Biochemist: The target is a VOC domain-containing protein from Actinomycetota, with this sequence: MKLQHVTVPIPHDGGDAARAFYGGLLGLEERDVLPALDPSRFIWFRVGGERELHLMLTDEPPPERPHFCLVTETLEEHAALRARLEGSGVATRDGTQLVGRLRFTCRDPFGNLIELAHLLD

The starting nanobody, numbered sequentially along its chain, is: QVQLVESGGGLVQAGGSLRLSCAASRSDFRFYVMGWYRQAPGKQRELVADIFTDGGTKYADSVKGRFTIARDNAKNTAYLQMNSLKPEDTAVYYCNALNFSNGALRLWGQGTQVTVSS

The predicted pose of the binder on its target:
């Protein structure tokens, strides 16, 4: 089996900020929500290949510690992304040092925890 | 906080060019993602272009290849060069500034009218 998507909550009025963060700052490509779903309740982004990040517009608060990880293709992209996030006011935190992996965490505008990593071979 | 003042709008014939400017009143301009949005009568406001603090850009598909966003942090100014203008580009253009230090603090300019005649 393969991971096809993850879903995270954002507030009902969070759509513009979400697009600025995920579509703009992180550079993810937005996708159309499937016709059976209400497009006012979801925002979807492509995350490499056929994988997706789904944002659900809801009153549910973001979880404190559950998170997902996005990886960059190159070390240079990893460093540039961290600098872009920090330069735009997003706080970042180093993760525990792991062999073969560079990583840090941040939160989206709503508090969803995100790990950003580069996998060393 | 940042105050934003747009300029450079006006009437132009199809195929023509305009350059919009957005002057910010504060020295913290370099920490903002700058953007241009537009709103035509009876339509929703839509993204035109963003320029990030590192100089990276994003464009709406409808304007790619025709519009260029730029920033000059020394002058606290963002620019939108609009080439090959079409009647469907007619709208009020709004400058926008966004910083993520307190969630997503978004500031808007007053808007400048762009009218493209055929």
């Amino acid at each position: 089996m393969k991971l096809q998507h993850v879903t995270v909550p954002i507030p009902h009025d969070g759509g513009d900020a979400a697009r600025a963060f995920y579509g703009g700052l992180l550079g993810l490509e937005e996708r159309d929500v499937l016709p059976a779903l209400d497009p006012s309740r979801f925002i979807w982004f492509r995350v490499g290949g056929e994988r997706e990040l789904h944002l659900m517009l809801t009153d549910e608060p973001p979880p404190e510690r559950p998170h997902f990880c996005l990886v960059t293709e190159t070390l240079e992209e990893h460093a540039a992304l961290r600098a872009r996030l920090e330069g735009s006011g997003v706080a970042t935190r180093d993760g525990t040092q792991l062999v073969g992996r560079l990583r840090f965490t941040c939160r989206d505008p709503f508090g969803n925890l995100i790990e950003l990593a580069h996998l060393l071979d | 906080q940042v105050q934003l003042v747009e300029s450079g709008g006006g009437l132009v014939q199809a195929g023509g060019s305009l350059r919009l400017s957005c002057a910010a009143s504060r020295s913290d301009f370099r920490f903002y993602v700058m953007g241009w949005y537009r709103q035509a009568p009876g339509k929703q406001r839509e993204l035109v272009a963003d320029i990030f603090t590192d100089g990276g850009t994003k464009y709406a598909d409808s304007v790619k290849g025709r519009f260029t966003i730029a920033r000059d942090n020394a002058k606290n100014t963002a620019y939108l060069q609009m080439n090959s203008l079409k009647p469907e580009d007619t709208a009020v253009y709004y400058c926008n500034a966004l910083n993520f230090s307190n969630g997503a603090l978004r500031l808007w300019g007053q808007g400048t009218q762009v009218t493209v005649s055929s």

Structural biologist: All the structures and outcomes here are computed, not measured, and each effect comes from comparing predicted interfaces.

Biochemist: The first design changes the nanobody's Asp54 to Thr and Ala104 to Ser. How does it fare?

Structural biologist: It ranks far worse than the start. Asp54, in CDR2, forms a salt bridge with the target's Arg84, while Ala104, in CDR3, rests against the target's Ala17 and Pro109. The variant has no reliable predicted placement. Losing the charge or making a nonpolar contact polar could each contribute.

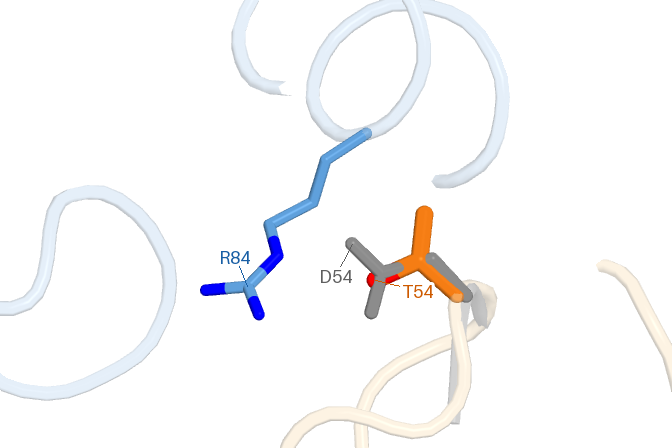
Asp54 to Thr, overlaid on the earlier pose by target Arg84, with the old side chain gray, the new one orange and the target blue. In every panel, a dashed line is a polar contact in that particular model; some don't hold up in repeat predictions, and the text doesn't count them.

Biochemist: What about Phe31 to Thr with Phe52 to Val?

Structural biologist: That also ranks far worse, and its position on the target is uncertain. Phe31, in CDR1, only grazes the target's Gly87 and Ser88, but Phe52, in CDR2, lies against its Gly24, Leu25 and Arg84. Valine may be too short to cover that patch, though the two mutations are not separated.

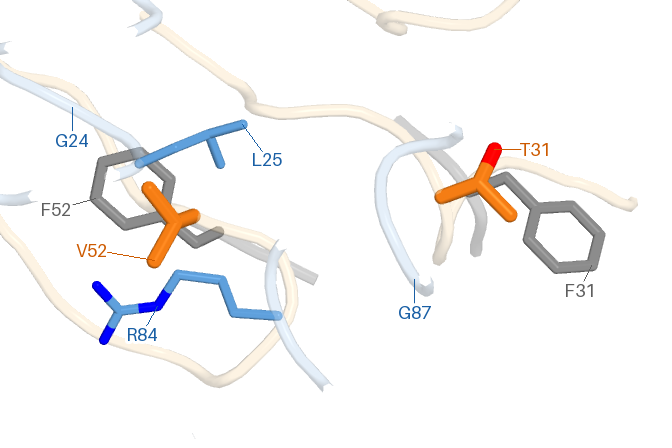
Phe52 to Val and Phe31 to Thr, with target Gly24, Leu25, Arg84 and Gly87.

Biochemist: And Arg30 to Ser with Gly56 to Pro?

Structural biologist: The pair ranks worse. Arg30, in CDR1, has no consistent contact, and Gly56, in CDR2, just brushes the target's Arg84, so contacts do little to explain why the placement becomes uncertain. Proline might restrict the shape of CDR2.

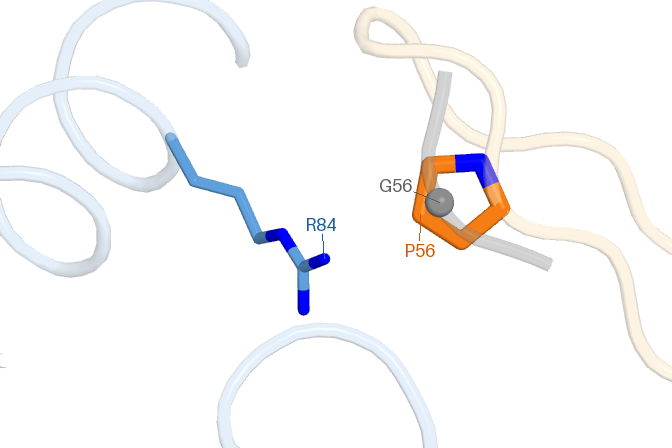
Gly56 to Pro near target Arg84.

Biochemist: What happens with Phe100 to Leu alone?

Structural biologist: It ranks far worse. This CDR3 ring nestles among the target's Ala20, Phe21, Leu25, Ser88, Val90 and Pro109, and its backbone hydrogen-bonds to the backbone of Ser88. With leucine, no dependable complex emerges. I infer that this largely hydrophobic pocket prefers a broad, flat ring to a smaller, branched chain.

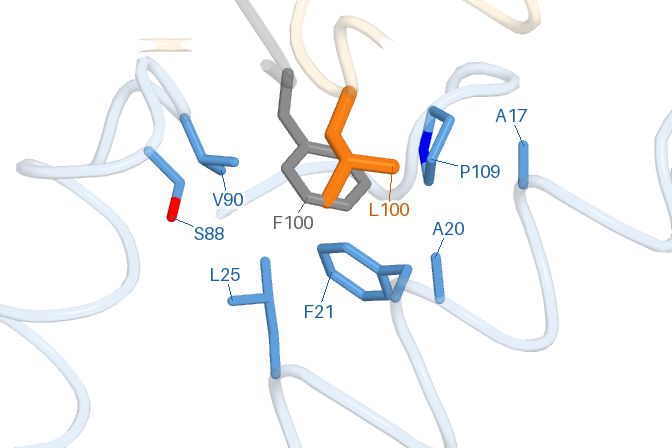
Phe100 to Leu among target Ala17, Ala20, Phe21, Leu25, Ser88, Val90 and Pro109.

Biochemist: Next is Gly103 to Thr, also in CDR3.

Structural biologist: This ranks far worse too. Gly103 only skims the target's Pro109, yet the threonine variant cannot be placed with confidence. Glycine allows backbone angles that other residues resist, so the loop may need it to turn properly.

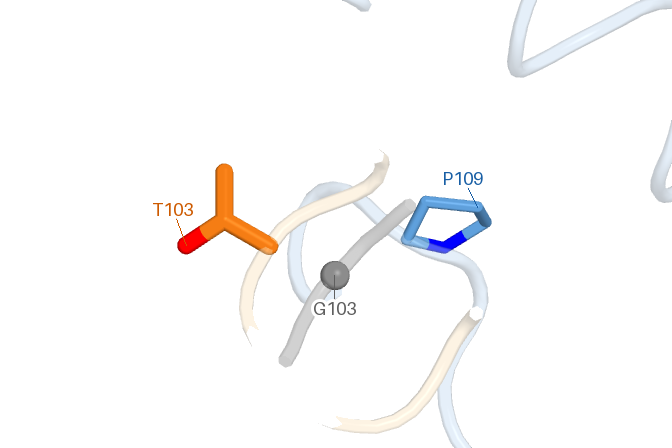
Gly103 to Thr beside target Pro109.

Biochemist: How does Asp54 to Gly do with Ser101 to Asp?

Structural biologist: Far worse than the start is where it ranks, with no trustworthy pose. Glycine cannot keep the salt bridge to the target's Arg84. Ser101, in CDR3, sits against the target's Gly89, which offers no positive charge to an aspartate. Either change could be responsible.

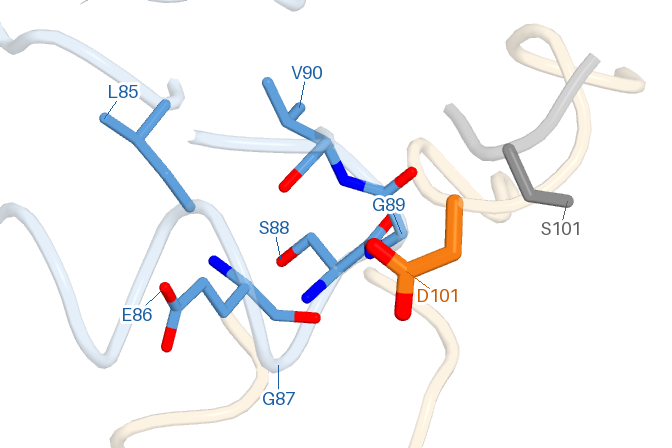
Ser101 to Asp, overlaid on the earlier pose, with target residues Leu85 through Val90.

Biochemist: And Ala104 to Ser by itself?

Structural biologist: It ranks worse, and the placement is again doubtful. A hydroxyl probably suits the target's nonpolar Ala17 and Pro109 less well than alanine's methyl group does. The drop is smaller than in the first design, suggesting that Asp54 to Thr adds a cost there.

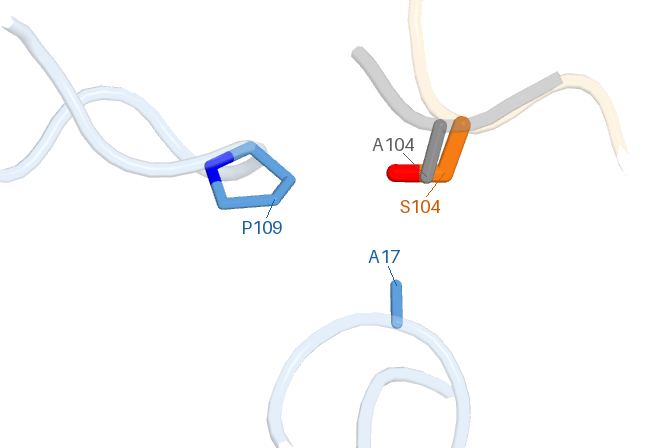
Ala104 to Ser beside target Ala17 and Pro109.

Biochemist: Suppose we take Leu98 to Ser with Asn99 to Ile, both in CDR3.

Structural biologist: Together they rank far worse. Leu98 leans on the target's Ala20, and Asn99 hydrogen-bonds to the backbone of its Ser88. Serine offers less hydrophobic surface and isoleucine's side chain cannot hydrogen-bond, but without a settled pose I cannot divide the loss between them.

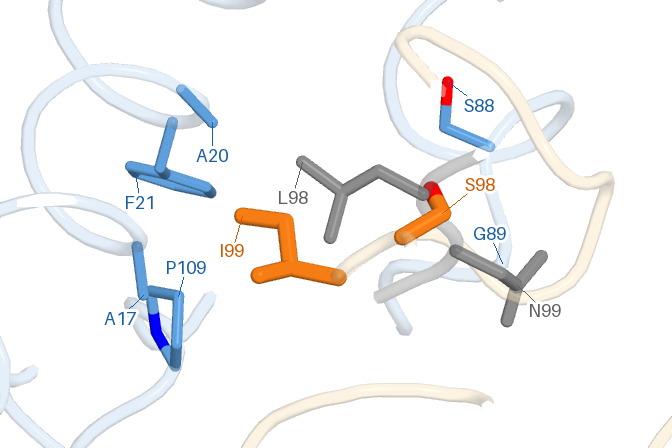
Asn99 to Ile and Leu98 to Ser, with target Ala17, Ala20, Phe21, Ser88, Gly89 and Pro109.

Biochemist: What about Phe31 to Ile with Asn99 to Arg?

Structural biologist: That design ranks worse. Both original residues sit by the end of a target helix, Phe31 lightly touching Gly87 and Ser88, and Asn99 bonding to Ser88. Arginine might be too long to reproduce that bond, but the new arrangement is too uncertain to tell.

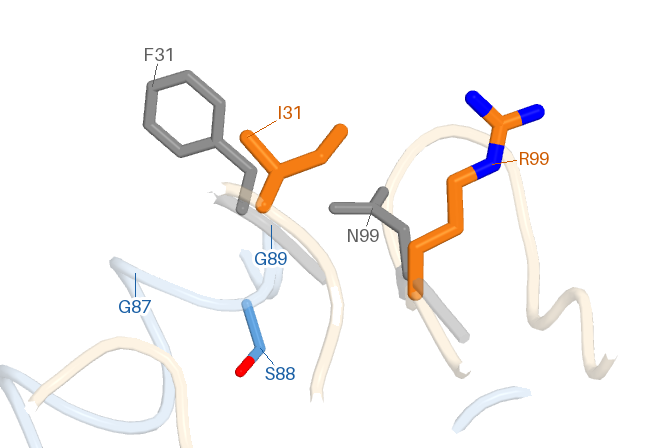
Phe31 to Ile and Asn99 to Arg, with target Gly87, Ser88 and Gly89.

Biochemist: How does Ala104 to Phe compare?

Structural biologist: It ranks better and becomes the running best. Where alanine meets the target's Ala17 and Pro109, phenylalanine lies along the helix over Asp16, Ala17 and Ala20. The nanobody's Arg106 also gains a salt bridge with Asp16. The small target alanines plausibly leave a shallow, nonpolar surface that a ring can cover, which fits serine's poorer showing.

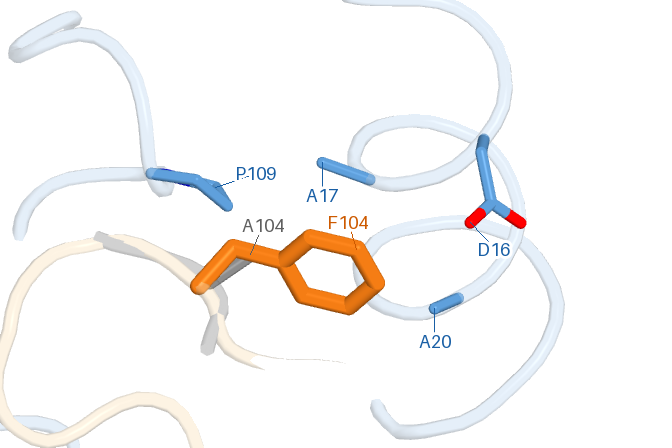
Ala104 to Phe, with target Asp16, Ala17, Ala20 and Pro109.

Biochemist: Building on that, what of Phe100 to Asn with Phe104 to Met?

Structural biologist: It ranks far worse than the running best and has no convincing placement. Asparagine puts a polar amide where Phe100 fills the hydrophobic pocket, and methionine replaces the ring covering the target's Asp16, Ala17 and Ala20. Methionine's own effect cannot be judged from this pair.

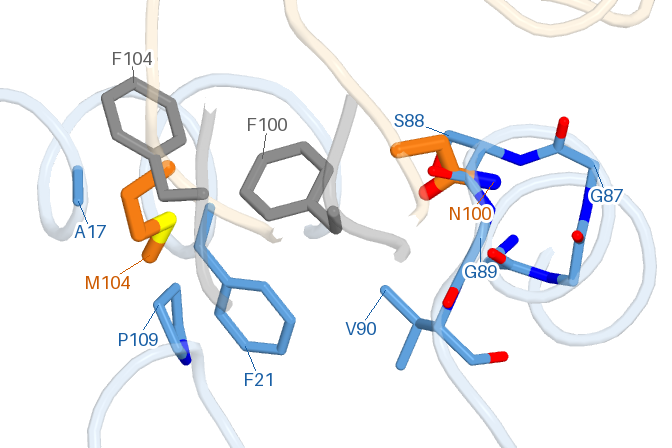
Phe100 to Asn and Phe104 to Met, overlaid on the earlier pose, with target Ala17, Phe21, Leu85 through Val90, and Pro109.

Biochemist: And Asp54 to Glu alone?

Structural biologist: The result ranks far worse. Glutamate keeps the negative charge that pairs Asp54 with the target's Arg84, yet the complex is no longer predicted reliably. Its extra length may be awkward in this particular design, but the contacts do not establish that.

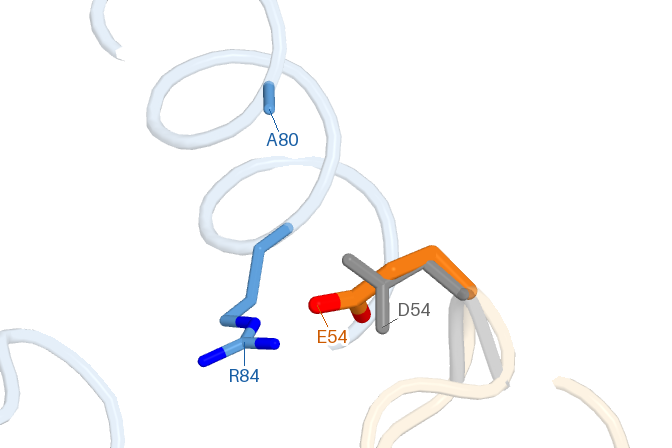
Asp54 to Glu, overlaid on the earlier pose, with target Ala80 and Arg84.

Biochemist: Now take Phe100 to Leu with Gly103 to Ala.

Structural biologist: They rank far worse, leaving the pose unresolved. The design gives up both the ring in the target's pocket and the flexible glycine beside its Pro109. That agrees with the earlier single mutations at these positions, though it does not isolate the alanine.

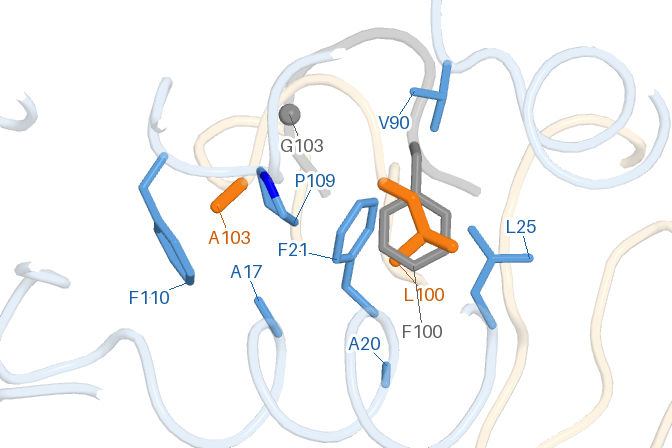
Phe100 to Leu and Gly103 to Ala, with target Ala17, Ala20, Phe21, Leu25, Val90, Pro109 and Phe110.

Biochemist: What does Phe31 to His with Leu98 to Phe do?

Structural biologist: This one ranks better, so both mutations join Phe104 in the running best. Histidine turns a glancing contact into a hydrogen bond with the backbone of the target's Gly87. Leu98 by now only grazes the target's Ala20, whereas phenylalanine reaches both Ala20 and Leu25. Meanwhile, the nanobody's Thr53 loses contact with the target's Ser88, and Asn99 loses its hydrogen bond there. The new bond and wider hydrophobic coverage may outweigh those losses, but neither mutation can take the credit alone.

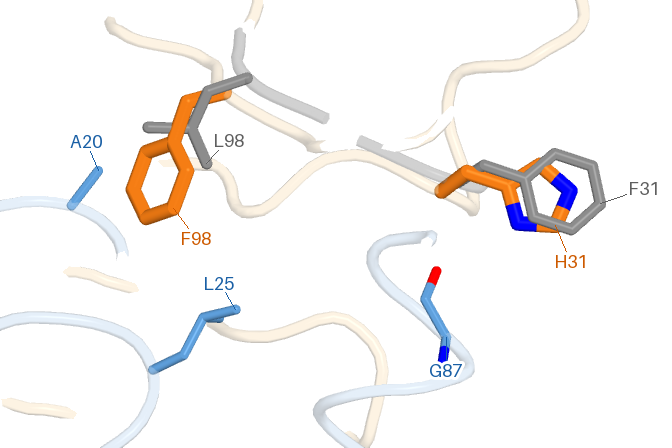
Phe31 to His and Leu98 to Phe, with target Ala20, Leu25 and Gly87.

Biochemist: From there, how about Phe104 to Ser?

Structural biologist: It ranks far worse, with no secure placement. Serine is too small to replace the ring across the target's Asp16, Ala17 and Ala20. Having fallen below both alanine and phenylalanine, it suggests that this position favors nonpolar surface.

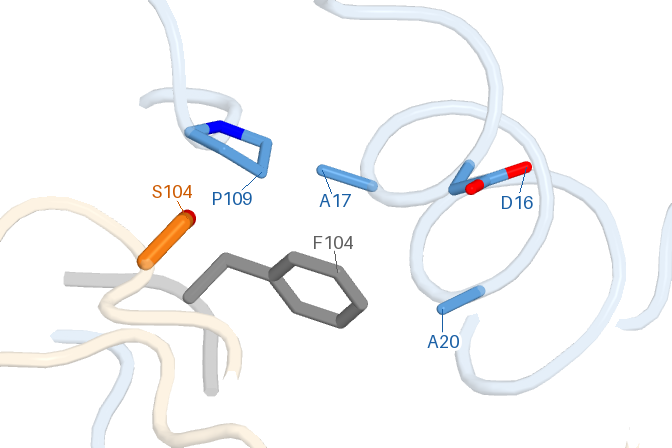
Phe104 to Ser, with target Asp16, Ala17, Ala20 and Pro109.

Biochemist: And Asn99 to Tyr?

Structural biologist: Tyrosine ranks worse. Asn99 now makes only light contact with the target's Ser88, while the ring settles against Ser88 and Gly89. The contacts do not explain the decline, and added contact is evidently no guarantee of improvement.

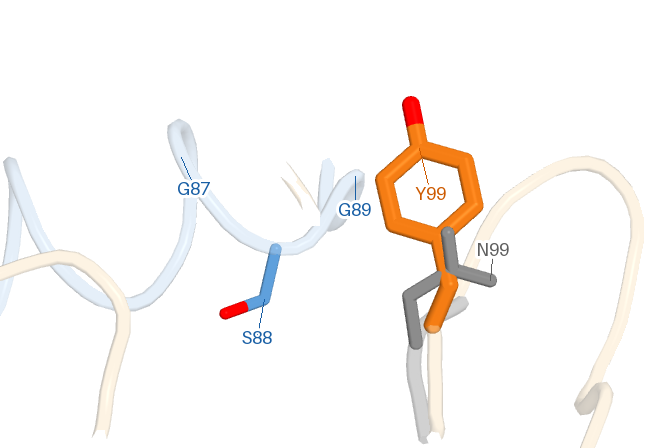
Asn99 to Tyr, with target Gly87, Ser88 and Gly89.

Biochemist: What does Phe100 to Leu do in the current running best?

Structural biologist: It ranks worse. Leucine keeps the backbone hydrogen bond to the target's Ser88 but lies against Gly89, giving up Ala20, Phe21, Leu25, Val90 and Pro109. The nanobody's other rings adjust: Phe104 gains the target's Phe21 and Leu25 but leaves Asp16, Phe98 trades Leu25 for Gly24, and Phe52 loses Gly24. They seem to compensate only partly for the vacated pocket.

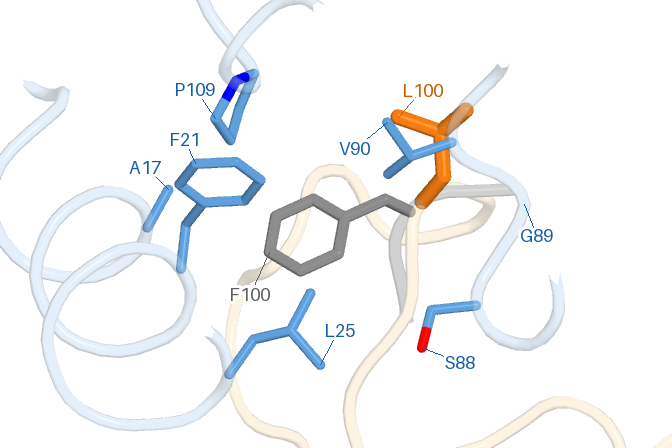
Phe100 to Leu, with target Ala17, Phe21, Leu25, Ser88, Gly89, Val90 and Pro109.

Biochemist: How does Asp54 to Glu fare with Ser101 to Lys?

Structural biologist: The combination ranks better and is carried forward. Glutamate keeps the salt bridge with the target's Arg84 and also reaches Ala83, while the nanobody's Thr53 regains the target's Ser88. Lysine, like serine before it, only brushes the target's Ser88 and Gly89. Glutamate alone ranks far worse in the earlier design lacking His31 and Phe98, so the difference could come from those residues, the lysine, or both.

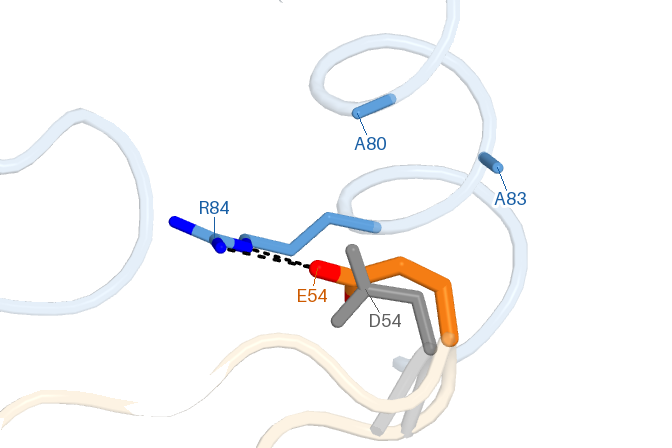
Asp54 to Glu, with target Ala80, Ala83 and Arg84.

Biochemist: Which design is best overall?

Structural biologist: That last one, carrying His31, Glu54, Phe98, Lys101 and Phe104. It ranks far better than the start and has a confidently predicted interface. Its sequence is: QVQLVESGGGLVQAGGSLRLSCAASRSDFRHYVMGWYRQAPGKQRELVADIFTEGGTKYADSVKGRFTIARDNAKNTAYLQMNSLKPEDTAVYYCNAFNFKNGFLRLWGQGTQVTVSS

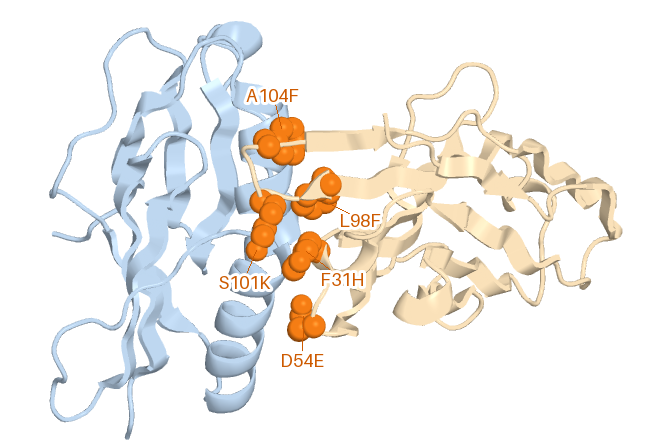
The whole final complex, with the target pale blue, the nanobody pale orange and side chains that differ from the start as orange spheres.

Biochemist: So what does this target want from a binder?

Structural biologist: The predictions favor aromatic rings over its hydrophobic surface. The nanobody's Phe100 fills the pocket formed by the target's Ala20, Phe21, Leu25, Val90 and Pro109, and Phe104 covers the helix at Asp16, Ala17 and Ala20. Those two have support from single mutations. Phe98 and Phe52 extend the coverage around the target's Leu25, though their evidence comes from pairs.

Around that core, the favored design has an acid at 54 for the target's Arg84 and Arg106 for its Asp16. His31 and the backbone of Phe100 hydrogen-bond to the target's backbone at Gly87 and Ser88, respectively, with Thr53 resting alongside.

The predictions argue against leucine at 100, serine at 104, tyrosine at 99, replacing Gly103 and, less directly, removing the charge at 54. Even a swap as mild as aspartate to glutamate needs judging within the design that carries it.